Researcher: The target is a beta-lactamase-inhibitor-like PepSY-like domain-containing protein from Chitinophaga, with this sequence: MKTLFLSAAALFMVVMTSEANSFDKVVSNLSKTQFSQDFSHVQHAVWSHPGNFDEVIFQRQGHTMTAYYDAGSELVGTTSSKKFTDLPLKAQSKIRKEYQDYNVVSVIRYDDNENNGTDMQLFGVTADAPDSYFVELSKGAKKEVLQVSDEGNVSFFQALK

The starting design is a 90-residue minibinder: SEMVEKLHNEYGALDDKQDSLNEQQEEVIAKLQKVLEQQPPDSPEAQKTAAELDKIAAELIETIEKIPETHVELKAELEKERKRLGIQRQ

Predicted structure:
Amino acid sequence: MKTLFLSAAALFMVVMTSEANSFDKVVSNLSKTQFSQDFSHVQHAVWSHPGNFDEVIFQRQGHTMTAYYDAGSELVGTTSSKKFTDLPLKAQSKIRKEYQDYNVVSVIRYDDNENNGTDMQLFGVTADAPDSYFVELSKGAKKEVLQVSDEGNVSFFQALK
Amino acid sequence: SEMVEKLHNEYGALDDKQDSLNEQQEEVIAKLQKVLEQQPPDSPEAQKTAAELDKIAAELIETIEKIPETHVELKAELEKERKRLGIQRQ
């Protein structure tokens, strides 16, 4: 009897819940399940399915990260945006000295899942190196990417068009 | 990028607000049900509680209308960032 007199607000609650849950229909439920096992204390996960990867941007302890899942829903690795000042000091000094005329466009931290043999490309090149930073530099139309190890070793990674 | 992070933070704030309003709505619905067990629908307490629910519903509508817009903007910015970073599977 009382259910026949439910207000429009009660019906509204059901509708709003349905709309909030519909945005990521293409993304594999297996990837979402694996993600919840791979990461704890995650907030504001936003999924997408670009190409052959399931991709999720999220926050963990105030840090924004992106995780990538292959077709088997296994973690490939993560990227996170960093500042130039987050690089080892040795690398900061070397880059400033050898690339004085370049601007730092971005710094990306890549953390690889060693237990997954699926390769991911960064900057159009296979990222098969261990955990490292990638520094994008520009001077006018010239764009270059450097790879930086945790020890501060700087190496050339790729020239971009 | 800064824009991706800004949009992601904006989406997160709207998502948190929706969760909070959903919790408030559940609480006020339960309160209204209990009031109606004890008082007629036109009683002052029933009318006040129904007005609280209407206010929450209005805030929910506003929040829910913004979420798809922000989500679309975030996904567009993520695509631009992905292309810039050259991220793809071999």

Where does it sit?

Modeller: Its two helices lie against target strand residues such as V46 and I57, the loop residues F23 and H44, and the helix carrying F12. Its C-terminal tail runs along the target loop from T118 to G124. All structures and binding effects here are computed by a model rather than measured.

Researcher: With that design as the baseline, what does I87N do?

Modeller: I87, in the binder's tail, rests against target Y68, M120 and L122. Asparagine brings a large predicted loss, and the model cannot place the binder reliably. A polar amide probably suits this hydrophobic patch poorly.

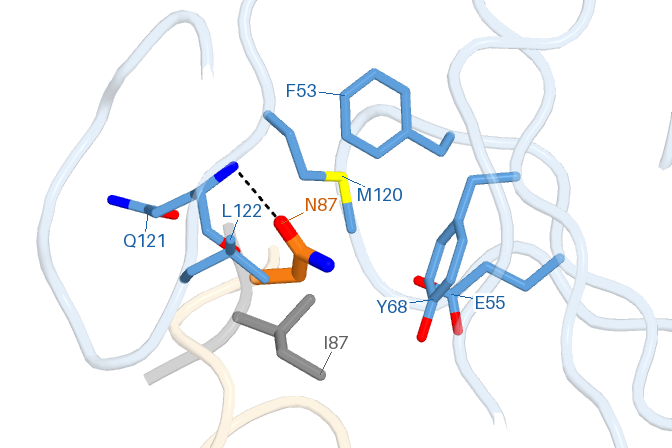
Binder mutation I87N near target Y68, M120 and L122, with the old side chain gray, the new one orange and target residues blue. Only one of the repeated predictions is pictured each time, with dashes for its possible hydrogen bonds; the text follows the consensus of the predictions, so the two can differ.

Researcher: And H8L, in the first helix?

Modeller: H8 hydrogen-bonds to the backbone of target H44 and touches I57, F58 and Q59. The mutation is predicted to be harmless, but with no gain the baseline stays. Leucine lies against target I57, Q59 and T64, so its packing may make up for the missing hydrogen bond.

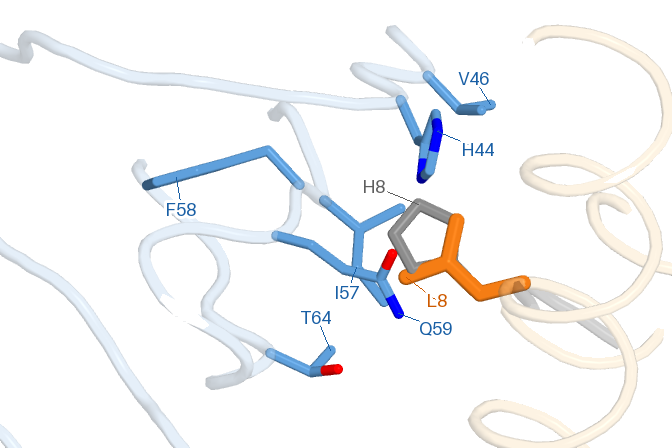
Binder mutation H8L among target H44, I57, Q59 and T64.

Researcher: What about D16A, further along that helix?

Modeller: D16 leans on target H44 and hydrogen-bonds to it. The alanine variant is a poorer predicted binder. No dependable arrangement emerges for it, but the likely cost is that hydrogen bond, which a methyl group cannot make.

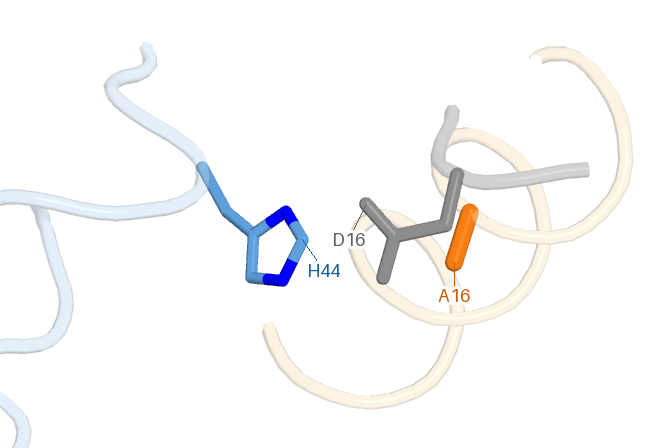
Binder mutation D16A beside target H44.

Researcher: How does I64F fare in the second helix?

Modeller: I64 only grazes target E19. Predicted binding is about the same with phenylalanine, so isoleucine stays. The ring reaches target M16, while the binder shifts and its tail loses contacts with target F53 and T126. These effects may cancel.

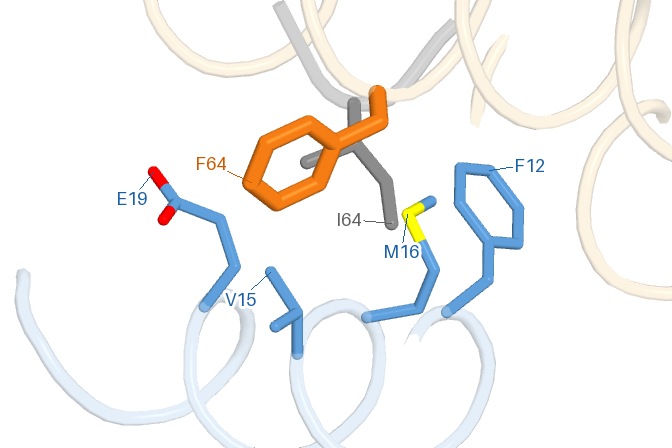
Binder mutation I64F with target F12, M16 and E19.

Researcher: What happens with Q18R/L85V?

Modeller: Q18, in the first helix, has no stable partner. L85, ending the second, touches target I108 and F123 and shares a backbone hydrogen bond with F123. The pair is predicted to be neutral and is not kept. R18 meets target T17, and V85 preserves leucine's contacts, suggesting that a smaller hydrophobic residue can serve. The shifted binder gains packing along the target helix but loses tail hydrogen bonds to G124 and T126.

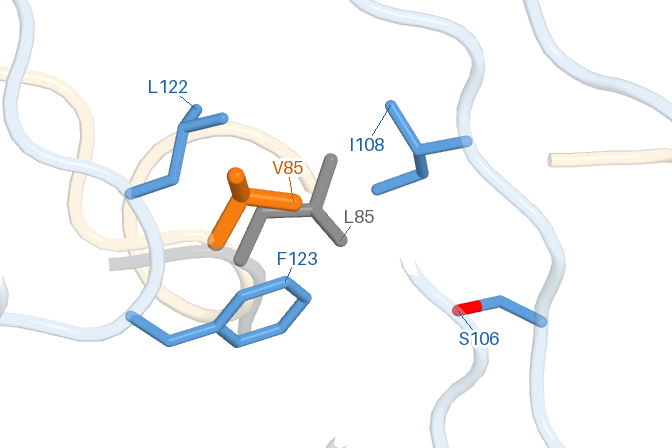
Binder mutation L85V near target I108, L122 and F123.

Researcher: And Q33R?

Modeller: Q33 is in the first helix, away from the target. The variant is about as likely to bind, by the model, and the baseline stands. Although the binder moves, arginine finds no lasting partner either, which probably explains the indifference.

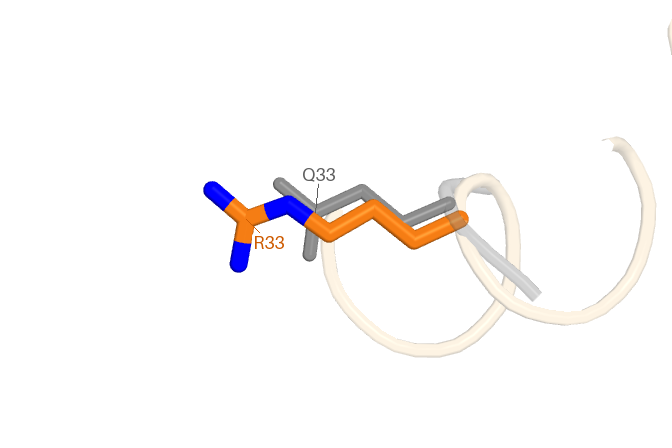
Binder mutation Q33R, with the old binder laid onto the new pose and no target residue close enough to draw.

Researcher: What does L74H do?

Modeller: L74, in the second helix, sits against target V46. With histidine, the design is predicted to bind far more weakly, and its placement becomes uncertain. Valine offers only a hydrocarbon side chain, so a polar ring is presumably a poor substitute for leucine beside it.

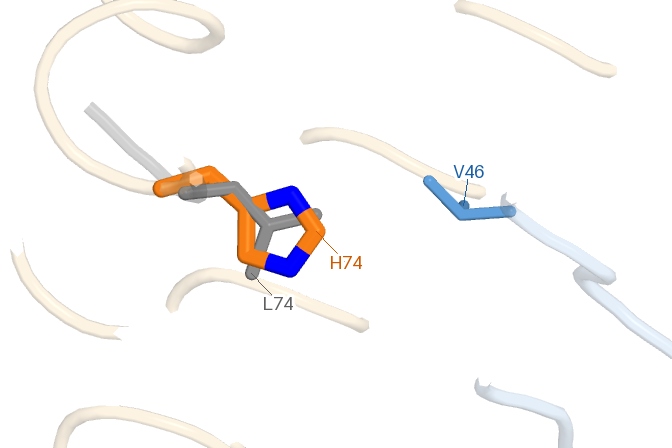
Binder mutation L74H beside target V46.

Researcher: And L53A, earlier in the same helix?

Modeller: L53 makes no consistent contact with the target. Trimming it is predicted to be harmless, though the mutation is not carried forward. Alanine makes none either, so the position seems to contribute little. The binder shifts and its D54 gains a hydrogen bond to target S7, without evident benefit.

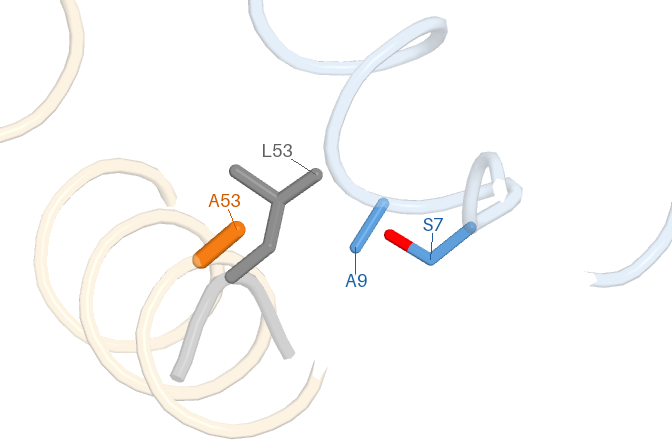
Binder mutation L53A near target S7 and A9.

Researcher: What about D16R?

Modeller: This again replaces the aspartate that bonds to target H44. The result is a predicted loss, with no trustworthy structure to inspect. Since both a small neutral residue and a long positive one fall short, H44 seems to prefer a short, negatively charged hydrogen-bond acceptor here.

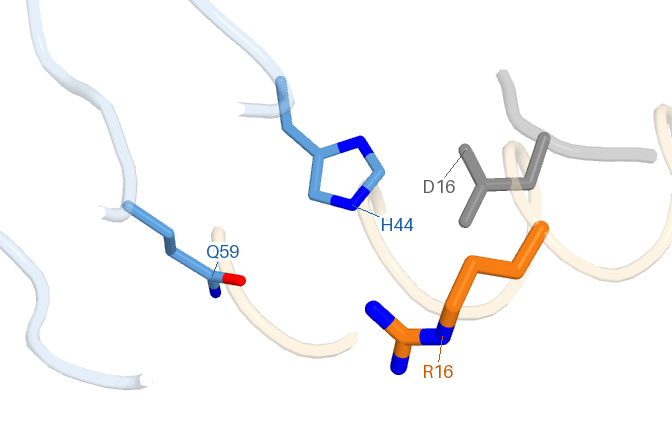
Binder mutation D16R with target H44 and Q59.

Researcher: How does R89V fare in the tail?

Modeller: R89 lies against target N52, F53 and T118. Valine gives a large predicted gain, and this design becomes the baseline. V89 touches target F53 and D70, and the binder resettles, bringing its K75 onto target V46 while giving up tail hydrogen bonds to the Q121 side chain and T126. A compact hydrophobic side chain probably fits beside F53 better than a long charged one, and valine's branching may favor an extended tail.

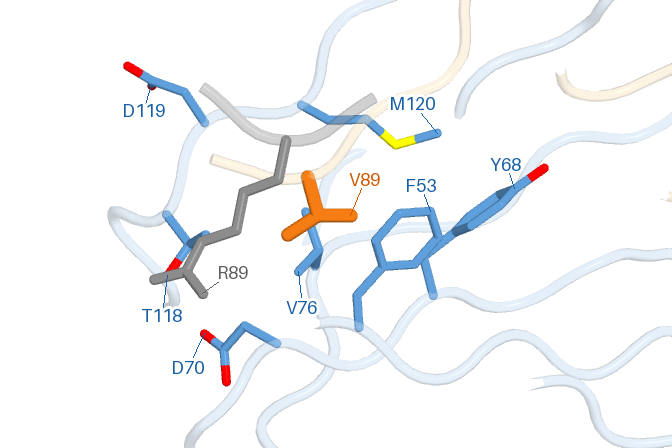
Binder mutation R89V among target F53, Y68, D70 and T118.

Researcher: On that baseline, what does H8S/R82H do?

Modeller: H8 bonds to the target's H44 backbone and contacts I57, F58 and Q59, while R82, in the second helix, touches target P50. The variant is much less likely to bind, by the model. H82 keeps P50 and adds F53, but S8 makes only a backbone hydrogen bond to Q59, and binder I87 slips off target M120. Lost packing at position 8 is a plausible cause, though the trial cannot separate the mutations.

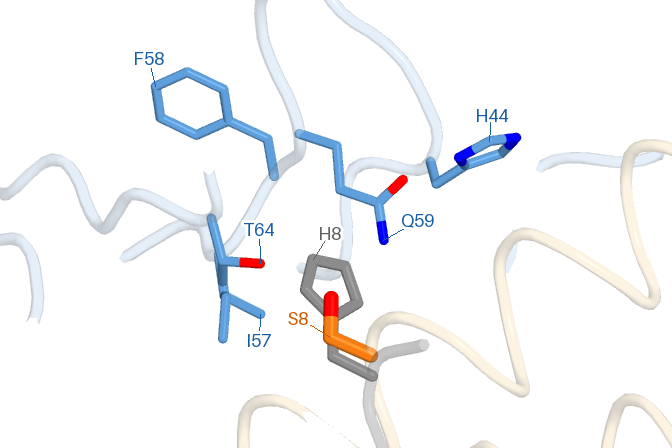
Binder mutation H8S near target H44, I57, F58 and Q59.

Researcher: And G86Y/V89A?

Modeller: Both are in the tail, where G86 shares a backbone hydrogen bond with target G124, and V89 contacts F53 and D70. Together they are predicted to be very harmful. Y86 rests on target F123 without the G124 bond, A89 keeps only F53, and binder K75 loses its hold on target V46 and W47. Glycine may permit a backbone shape that tyrosine resists, or alanine may be too small, or both.

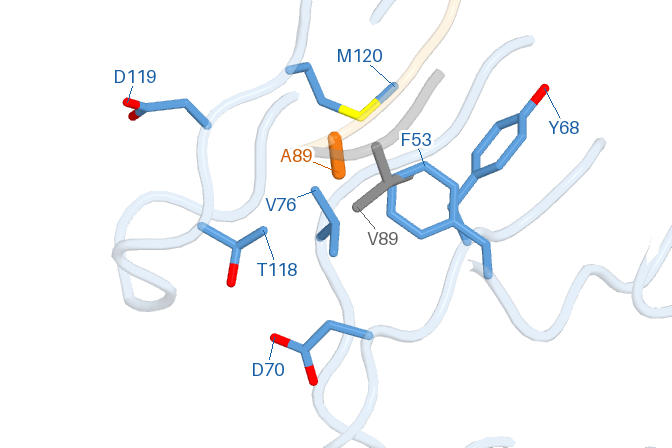
Binder mutation V89A with target F53, Y68 and D70.

Researcher: What comes of P68Q/K75H, in the second helix?

Modeller: P68 has no regular contact, while K75 touches target F23 and V46 and hydrogen-bonds to the W47 backbone. This is a better predicted binder, so both mutations join the baseline. Q68 just brushes target E19, H75 lies against F23, V46 and S48, and a shift brings binder I64 onto target M16. Removing proline may steady the helix, and the histidine ring may suit the surface by F23, but neither can be credited alone.

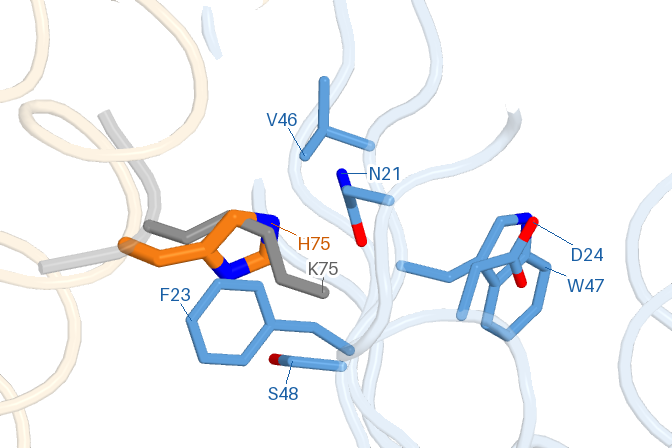
Binder mutation K75H among target F23, V46, W47 and S48.

Researcher: What about H8W/V89F?

Modeller: H8 now touches target T64 as well as I57, F58 and Q59, and still bonds to the H44 backbone. V89 remains against F53 and D70. The predicted loss is large. W8 keeps the bond and spreads onto target H44 and V46, and F89 contacts F53, Y68 and M120, but binder N9 loses its hydrogen bond to target Q59. Either ring may be too bulky for its site, though the new contacts alone do not explain so great a loss.

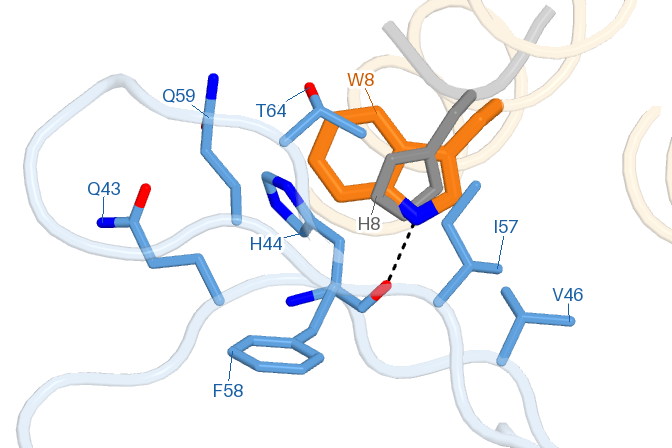
Binder mutation H8W with target H44, V46, I57 and Q59.

Researcher: And H71L?

Modeller: In the baseline, H71 in the second helix touches target N21. The leucine variant is predicted to bind more tightly and becomes the baseline. L71 joins binder L74 against target V46, while H75 trades its V46 contact for a hydrogen bond to the W47 backbone. The likely benefit is better hydrophobic cover for V46, consistent with the predicted loss from L74H.

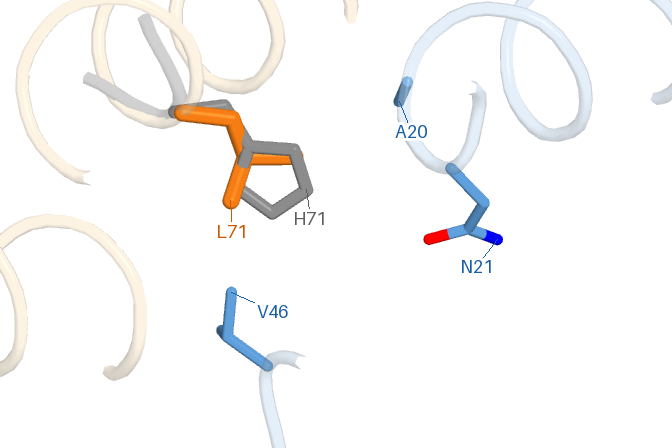
Binder mutation H71L near target A20, N21 and V46.

Researcher: What does I64F do in this background?

Modeller: Here I64 already rests on target M16. Predicted binding is essentially unchanged, and isoleucine stays. Phenylalanine touches the same methionine, while binder Q88 loses its packing against target Q121. Either hydrophobic side chain appears adequate.

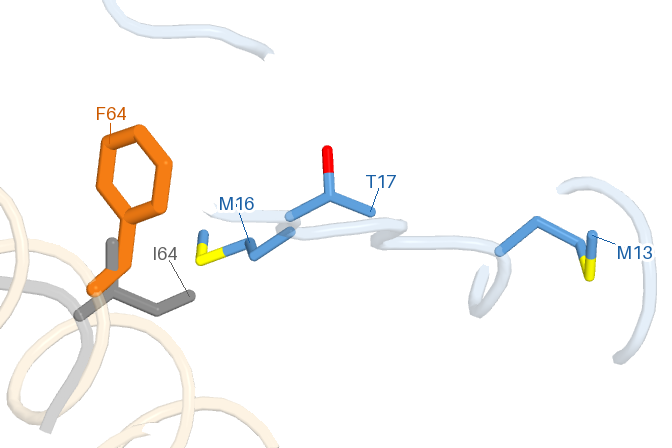
Binder mutation I64F beside target M13, M16 and T17.

Researcher: Which design ranks highest overall?

Modeller: The one carrying P68Q/H71L/K75H/R89V, a far better predicted binder than the start, with a confidently modelled interface. Its sequence is: SEMVEKLHNEYGALDDKQDSLNEQQEEVIAKLQKVLEQQPPDSPEAQKTAAELDKIAAELIETIEKIQETLVELHAELEKERKRLGIQVQ

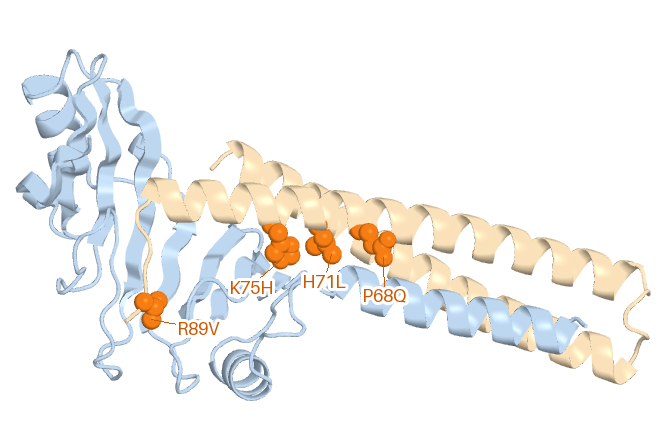
The whole final complex, with the target pale blue, the binder pale orange and side chains that differ from the start as orange spheres.

Researcher: So what does this target want from a binder?

Modeller: The predictions favor well-fitted hydrophobic side chains in two areas. In the tail, they favor isoleucine at 87 against target Y68, M120 and L122, and valine at 89 beside F53, with the backbone hydrogen-bonded along the target loop. On the second helix, they favor leucines at 71 and 74 over target V46 and, as a pair, glutamine at 68 with histidine at 75.

Near target H44, they favor aspartate at binder position 16 and accept histidine or leucine at 8. Positions 33, 53 and 64 tolerate the substitutions tried.

The predictions argue against polar replacements at 74 and 87, arginine at 89, and giving up D16. Much smaller or bulkier residues at 8 and 89, histidine at 82 and tyrosine at 86 also look risky, though that evidence comes only from paired mutations.